The target, a bacterial HAD phosphoserine phosphatase-like hydrolase of family IB: MNVYDFDKTIFDGDSTRKFFVYLIGKYPRLWRYFPMQAWFGLQFVLGCISKDEFKGKFYHFLRGVENIEEEVKNFWNGHESGIFHWYKAQQREDDVIVSASPEFLLEEICRRLGIRYLIASKVDKKTGTLLSKNCYGKEKVPRFLKEFKAEDVECFYSDSLSDTPLAKLAQKSFLVKKETLILWNVQDIEGK

The starting design, a 63-residue minibinder: FHPFDPENPNDPKWKRFFRFFKKVFRFMWRLFEWRDRRGEYGPEIFDELERLWREALEEARKL

Predicted structure:
């Protein structure tokens, strides 16, 4: 099978960021969460808290959303066109998405595209609480191997070197920049 | 998806404030990405961060 990151890989941008911007444009009351997000984001930048701690605080805004399922559908109605053409041209039934983005957010777009296999961060859509370790970087490997075999990974696609651990499982890997695919020499990055 | 949402000087206050918010939020999110992926960016990331910050300040001056 082929394995893909989602944000900035098969989708043009960051789905979590775009989702929050969409919601705050519709529900101005969600602005009350922004000062907290900014404060904990600064702490993350300064190294005072972990990425998981920051993400947990960032997702608190979900508590202000009454019908999250409906808003996820409305969001994708306006953003589905952000899926890159190169992905659609090579899509297969056995494709696997492995993403740090919330599972509840990506499930809808996966359903629309006919993608059956999604491994993502489990976030309580009512509270914003992280229900599992963030599906990011090296954590993607144990999450993937729980359901799939390393030897079955044909091609891996990502925009980020943070995915090097997962990329090392694949027979061939690619770095993605919008519609451009660049062969990723995973064996050569040990010197970088 | 709205890559071409032009500014209008006659926009109501809530639209102007929302544009300002989007610029600040884009800057902050790019800053988070830089912190998260520090080995992946050349010096061009700082030019981008500076540009995003200046765009946010310009929107603030229109309020």
């Amino acid at each position: 099978m082929n394995v893909y990151d989602f944000d900035k890989t098969i989708f043009d941008g960051d789905s979590t960021r775009k989702f929050f911007v969409y919601l705050i444009g519709k529900y101005p009351r969600l602005w009350r969460y922004f000062p907290m997000q900014a404060w904990f984001g600064l702490q993350f930048v300064l190294g005072c808290i972990s990425k998981d701690e920051f993400k947990g605080k960032f997702y608190h805004f979900l508590r202000g959303v009454e019908n999250i399922e409906e808003e996820v559908k409305n969001f994708w109605n306006g953003h589905e066109s952000g899926i890159f053409h190169w992905y659609k041209a090579q899509q297969r039934e056995d494709d696997v998405i492995v993403s740090a983005s919330p599972e509840f957010l990506l499930e809808e777009i996966c359903r629309r595209l006919g993608i059956r296999y999604l491994i993502a961060s489990k976030v309580d859509k009512k509270t914003g609480t992280l229900l599992s370790k963030n599906c990011y970087g090296k954590e993607k490997v144990p999450r993937f191997l729980k359901e799939f075999k390393a030897e079955d990974v044909e091609c891996f696609y990502s925009d980020s070197l943070s995915d090097t651990p997962l990329a090392k499982l694949a027979q061939k890997s690619f770095l993605v920049k919008k519609e451009t695919l660049i062969l990723w020499n995973v064996q050569d990055i040990e010197g970088k | 998806f709205h890559p071409f949402d032009p500014e209008n000087p006659n926009d109501p206050k809530w639209k102007r404030f929302f544009r300002f918010f989007k610029k600040v939020f884009r800057f902050m999110w790019r800053l988070f990405e830089w912190r998260d992926r520090r080995g992946e960016y050349g010096p061009e990331i700082f030019d981008e961060l500076e540009r995003l910050w200046r765009e946010a300040l310009e929107e603030a001056r229109k309020l």

The binder lays its first helix along a mostly helical site. One stretch is hydrophobic, including target Ile24, Trp31, Phe34, Phe44, Val45 and Phe54. Beside it runs a polar rim with target Lys8, Arg17, Lys51, Tyr136 and Asp159. All the structures and changes in binding described here are predictions, and none has been measured.

Q: What does V24Q/W29R do to the starting design?

A: Predicted affinity falls, so the starting design stays. In the binder helix, Val24 touches target Phe34, while Trp29 lies against target Arg17 and Phe58 and hydrogen-bonds to target Asp14. The mutant cannot be placed reliably. Lost hydrophobic surface and a positive charge near target Arg17 are both plausible causes.

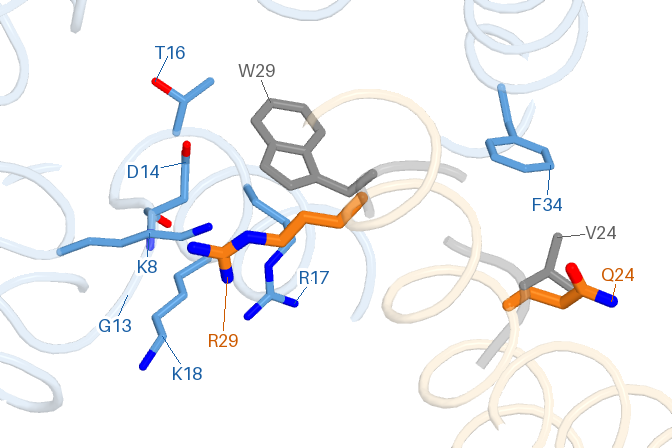
V24Q/W29R overlaid on the earlier pose, with old side chains gray, new ones orange, and target residues including Asp14, Arg17 and Phe34 blue. Only one of the repeated predictions is pictured each time, with dashes for its possible hydrogen bonds; the description keeps to bonds found in a majority of the models.

Q: How does F18W/E33H fare?

A: It ranks lower and is dropped. Binder Phe18 rests on target Ile24 and Gly25, and farther along the helix Glu33 forms a salt bridge with target Lys8. The new pose is uncertain, but tryptophan may crowd the first spot, and a mostly neutral histidine would replace the acid poorly.

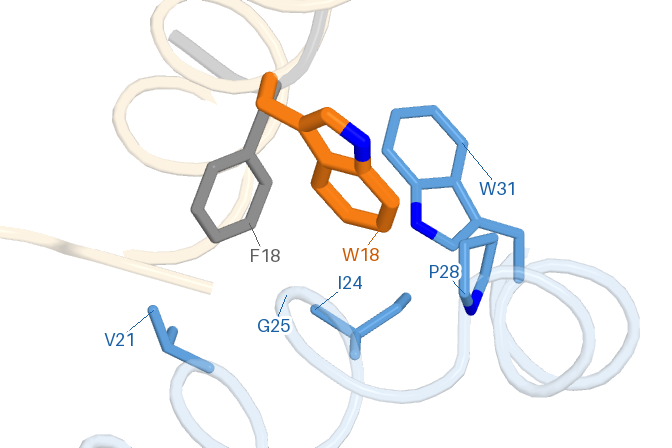
F18W overlaid on the earlier pose, near target Ile24, Gly25 and Trp31.

Q: What about D5E/F32I?

A: Predicted affinity rises, making this the best design so far. Binder loop position 5 has no stable contact before or after. In the helix, Ile32 keeps the phenylalanine's contacts with target Gly41 and Phe54 and trades target Val45 for Phe44, while binder Arg37 leaves target Ser160. A better fit at position 32 seems likely, though the two mutations arrive together.

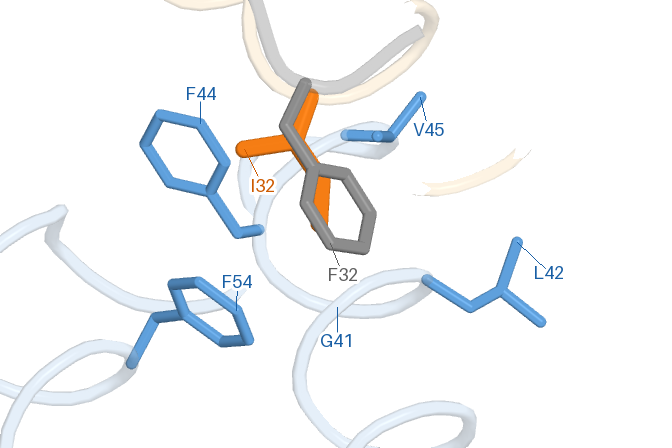
F32I among target Gly41, Phe44, Val45 and Phe54.

Q: What happens with I32Y/E40L?

A: The design ranks far lower, with no dependable pose, and is discarded. Tyrosine would push a large, polar-tipped ring toward target Gly41 and Phe54. Leucine cannot make the side-chain hydrogen bonds that binder loop residue Glu40 offers to target Ser160 and the neighboring backbone. Either could be costly.

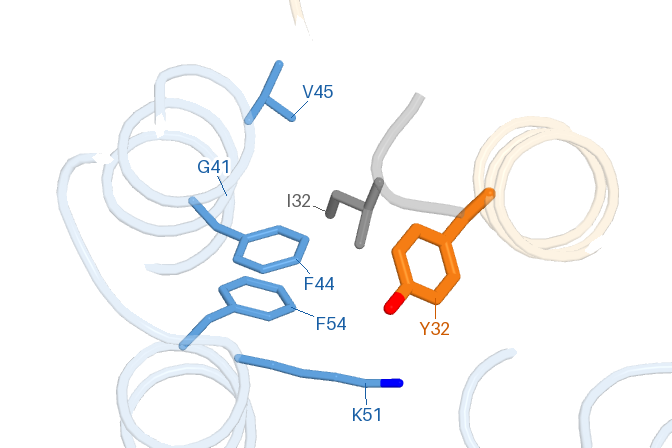
I32Y overlaid on the earlier pose, near target Gly41, Phe44, Lys51 and Phe54.

Q: And F25V/M28V?

A: The pair is expected to hurt and is not kept. In mid-helix, binder Phe25 reaches target Arg17, Phe20, Val21, Phe34 and Phe58, and binder Met28 meets target Phe34 and Ala38. The new contacts are uncertain, but valines have less reach and are poorer helix formers.

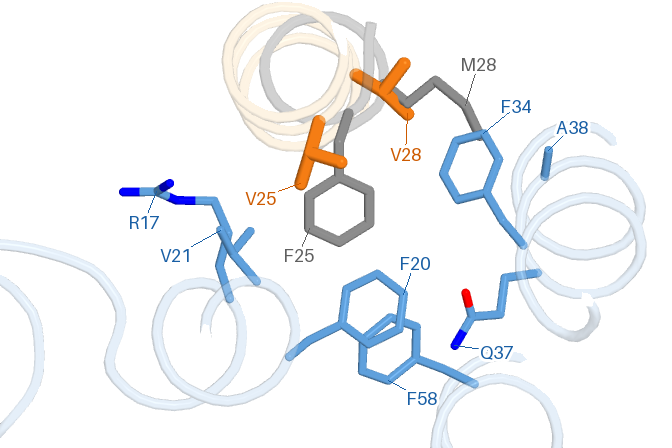
F25V/M28V facing target Arg17, Phe20, Phe34 and Ala38.

Q: Where does L31F rank?

A: It ranks lower, so leucine stays. Either side chain at this helix position touches target Val45, so the ring finds no new partner. Binder Arg35 loses target Phe44, while binder Arg37 regains target Ser160. The added bulk may disturb neighboring packing.

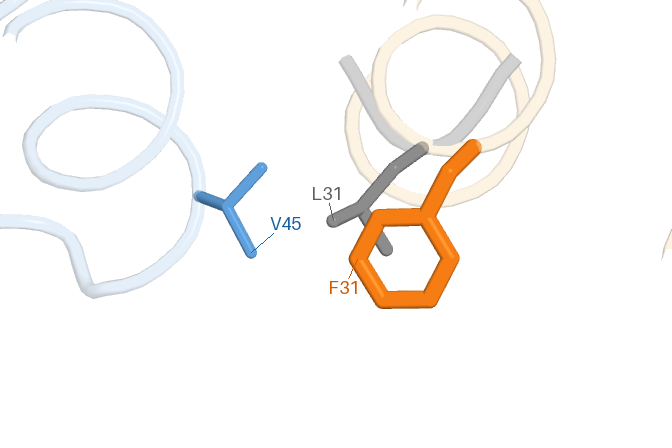
L31F beside target Val45.

Q: What comes of W29E/G39W?

A: Predicted affinity falls sharply, and neither mutation is kept. No trustworthy pose emerges. Glutamate would remove the binder's aromatic contact with target Phe58 and put an acid near target Asp14. Binder Gly39 has no stable target contact, but its loop may need glycine's flexibility.

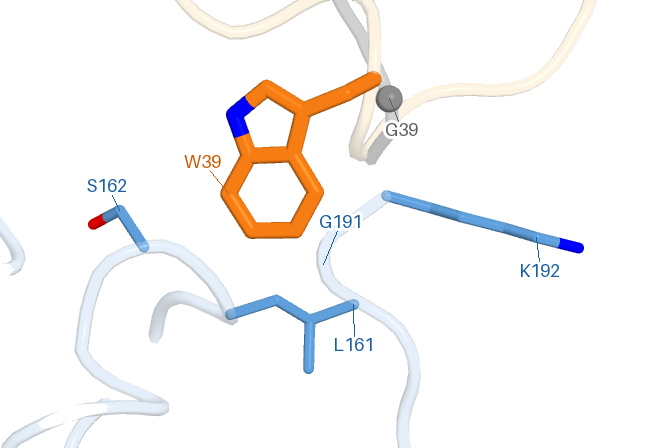
G39W overlaid on the earlier pose, near target Leu161 and Ser162.

Q: What does F25N do?

A: Predicted affinity is higher, and this becomes the best design so far. Asn25 gives up the ring's broad hydrophobic contacts but stays against target Arg17 and now hydrogen-bonds to it. Binder Trp29 loses its bond to target Asp14 and its contact with target Thr16. Meanwhile, binder Pro9 and Trp14 reach target Pro28, with Trp14 also meeting target Ile24. The smaller polar residue may let the binder settle differently.

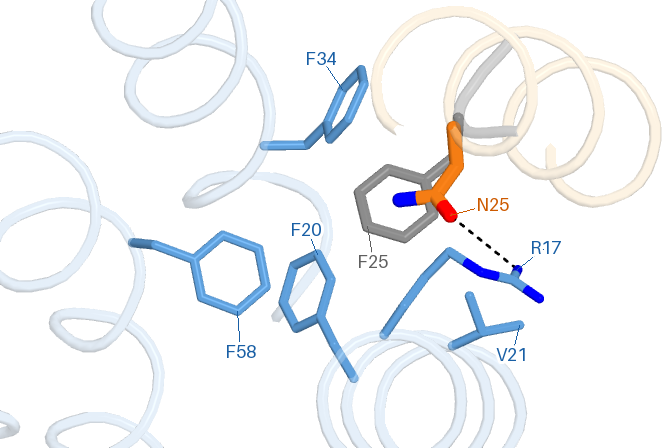
F25N near target Arg17, Phe20, Val21 and Phe34.

Q: How about E5D?

A: It ranks higher, so the original aspartate returns to the best design so far. Asp5 only grazes target Pro28, but its loop neighbors engage: binder Phe4 meets target Trp31, and binder Pro6 lies against target Arg29, their backbones joined by a hydrogen bond. The shorter acid may help by shaping the loop.

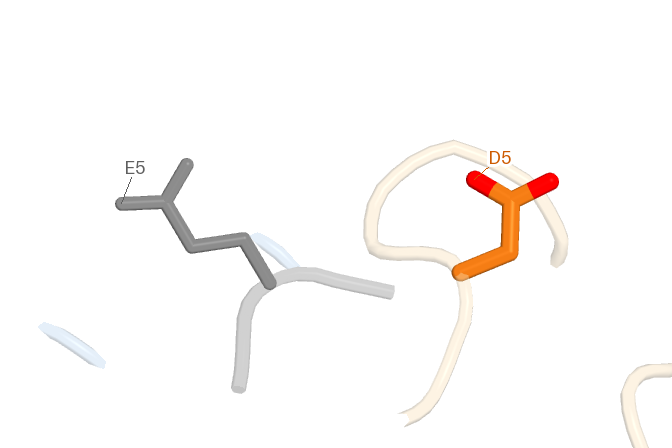
E5D with the old binder overlaid on the new pose and no target residue near enough to draw.

Q: What is the effect of M28F?

A: Predicted affinity is about the same, and methionine stays. The ring touches target Phe34 and Ala38 just as methionine does, which suggests an even hydrophobic exchange. Binder Phe21 loses contact with target Val21.

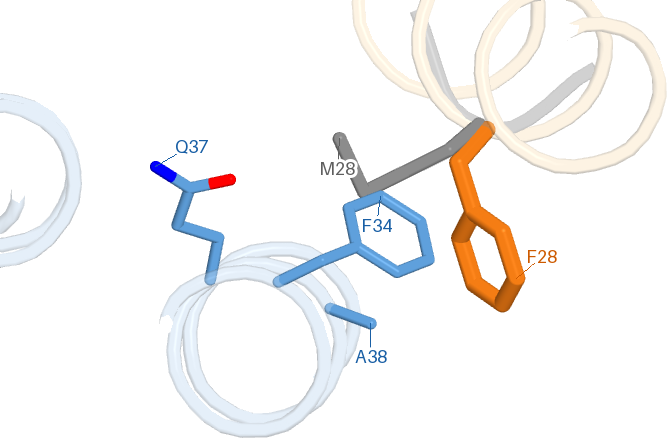
M28F against target Phe34, Gln37 and Ala38.

Q: How does D36L fare?

A: It is expected to hurt badly and is dropped. At the end of the binder helix, Asp36 touches target Phe44, forms a salt bridge with target Lys51 and hydrogen-bonds to target Tyr136. The mutant has no reliable pose, but leucine can make neither polar interaction, a likely reason for the loss.

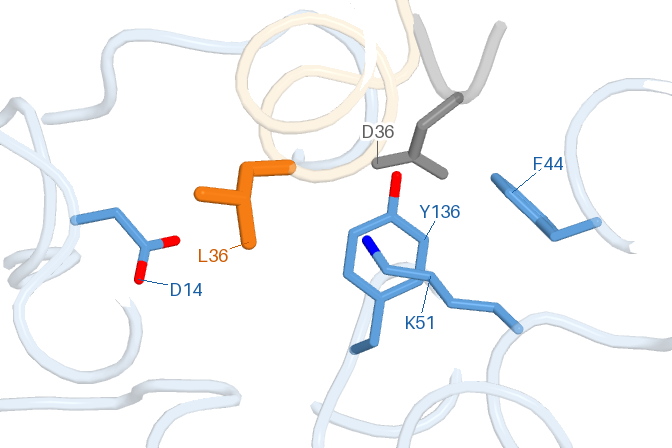
D36L overlaid on the earlier pose, near target Phe44, Lys51 and Tyr136.

Q: And E7D?

A: It ranks about level, so Glu7 stays. Either acid in this binder loop only brushes target Arg29, so length seems to matter little here. Binder Phe21 again loses target Val21 without evident cost.

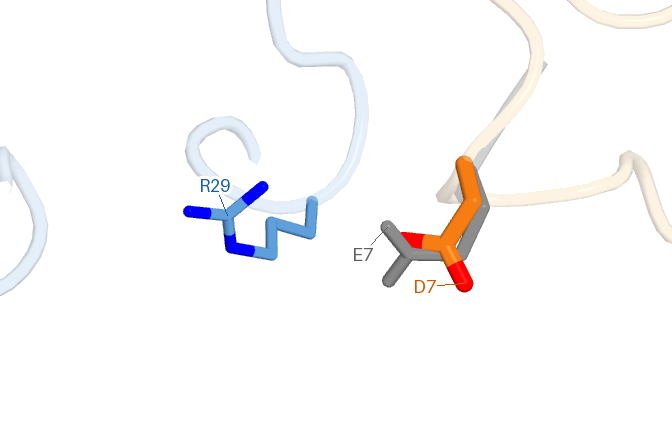
E7D near target Arg29.

Q: What happens with D5G/F17Y?

A: Predicted affinity is lower, and the pair is set aside. Gly5 loses the light touch on target Pro28, and in the helix Tyr17 does not hold the phenylalanine's contact with target Trp31. Binder Pro6 also lets go of target Arg29, hydrogen bond included. A floppier loop, the added hydroxyl or both could be responsible.

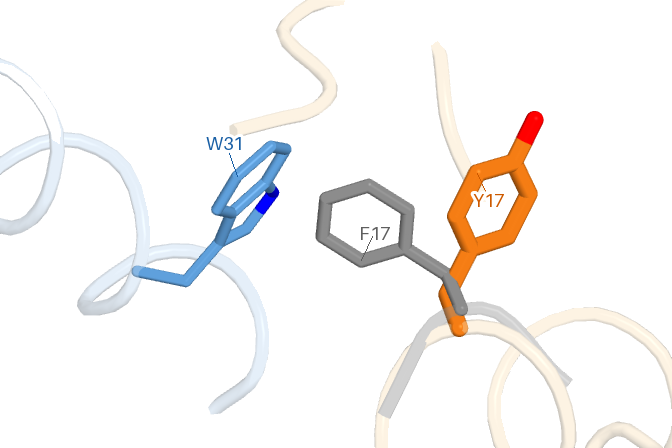
F17Y beside target Trp31.

Q: Where does N8R/I32L rank?

A: It ranks far lower and is not kept. Binder loop residue Asn8 skims target Pro28, while binder Ile32 sits among target Gly41, Phe44 and Phe54. With the new pose unresolved, the cause is unclear: arginine might repel target Arg29, or leucine's different branching might fit poorly.

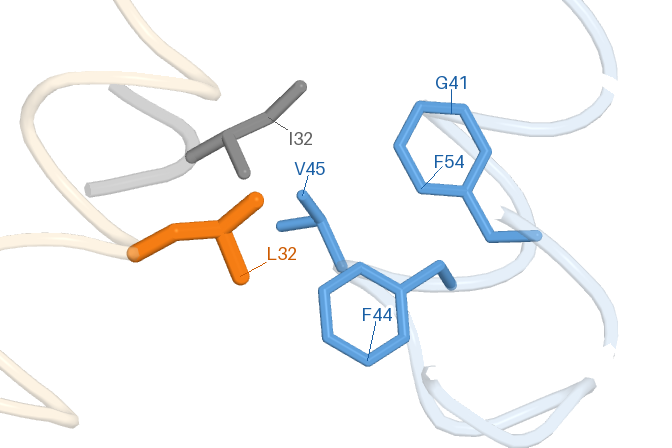
I32L among target Gly41, Phe44, Val45 and Phe54.

Q: What does N25V/R37K do?

A: Predicted affinity falls steeply, so both are dropped. Val25 gains target Val21 and Phe34 but cannot hydrogen-bond to target Arg17. In the loop after the helix, Lys37 touches target Tyr136 and Ser160 but lacks arginine's salt bridge to target Asp159. Binder Trp29 regains its bond to target Asp14, while binder Phe4 and Pro6 lose their contacts. This resembles the arrangement before F25N, though the blame cannot be divided.

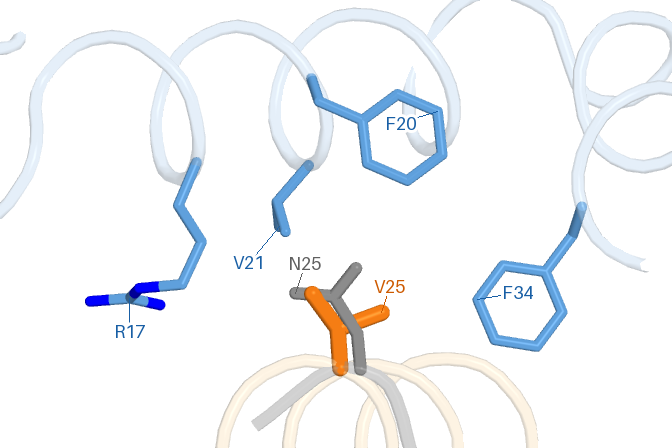
N25V near target Arg17, Val21 and Phe34.

Q: What about D36F?

A: Predicted affinity is far lower, and Asp36 stays. The complex cannot be modelled with confidence. Like leucine, phenylalanine offers no charge for target Lys51 and no comparable hydrogen bond for target Tyr136, reinforcing the case for an acid here.

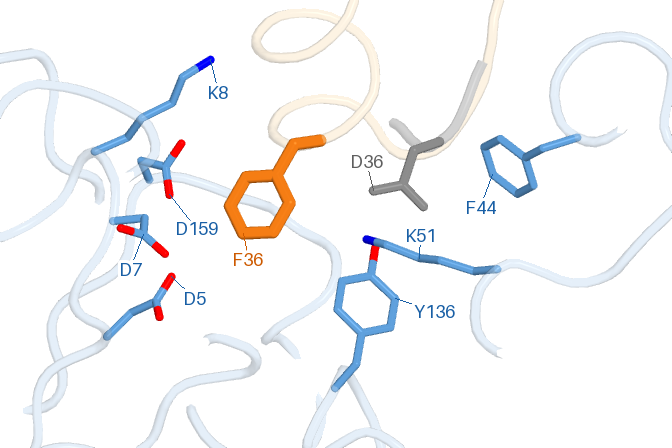
D36F overlaid on the earlier pose, near target Lys8, Phe44, Lys51 and Tyr136.

Q: What comes of M28F/E33D?

A: The pair is expected to help, and both mutations are kept. Asp33 holds the salt bridge to target Lys8 and adds one to target Arg17. Phe28 now extends beyond target Phe34 and Ala38 to target Gln37, Gly41 and Phe54, and binder Trp29 also reaches Phe54. In exchange, binder Asn25 loses its hydrogen bond to target Arg17, and binder Phe21 leaves target Phe20 and Val21. Since M28F alone changes little, the gain appears to need the shorter acid, either by itself or by helping the ring settle.

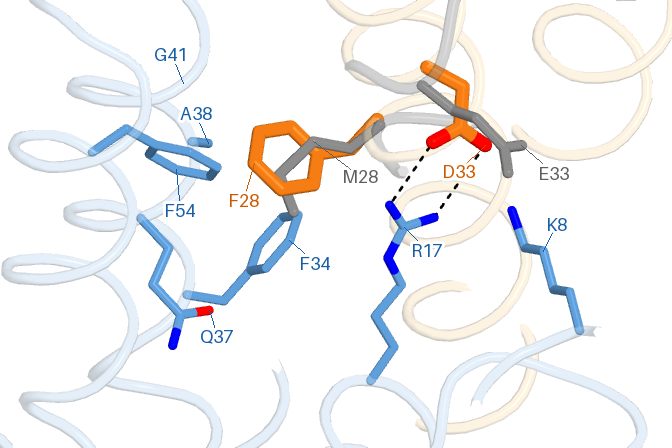
M28F/E33D with target Lys8, Arg17, Phe34, Gly41 and Phe54.

That last design is the best overall. It carries F25N/M28F/F32I/E33D, has a confidently predicted interface and ranks far higher than the start.

Its sequence: FHPFDPENPNDPKWKRFFRFFKKVNRFFWRLIDWRDRRGEYGPEIFDELERLWREALEEARKL

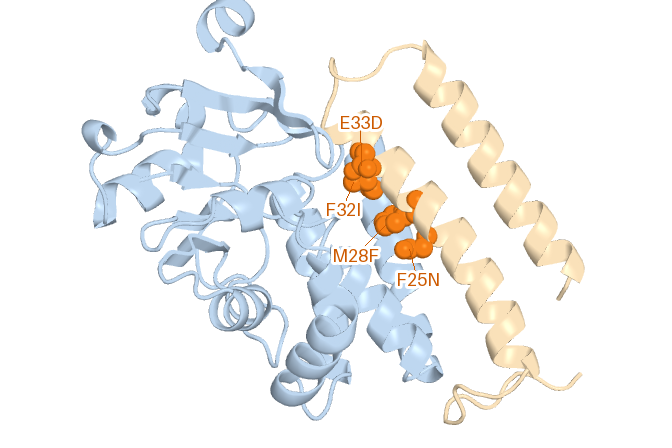
The final complex, with the target pale blue, the binder pale orange and side chains that differ from the start as orange spheres.

So what does this target want? The predictions favor a helix with a hydrophobic face: binder Trp14, Phe17, Phe18 and Phe21 over the patch around target Ile24 and Trp31, then binder Phe28, Trp29 and Ile32 around target Phe54. Extra bulk is not always rewarded, as leucine outranks phenylalanine at binder position 31, and so does small, polar asparagine at 25.

Along the rim, they favor matched charges: binder Asp33 for target Lys8 and Arg17, binder Asp36 for target Lys51, and probably binder Arg37 for target Asp159. Aspartate at binder position 5 appears to help its loop lie against target Arg29 and Trp31.

The clearest thing to avoid is a hydrophobic residue at binder position 36. Charged residues at 29, valine at 25, and tyrosine or leucine at 32 also look unfavorable, though each appears only alongside another mutation.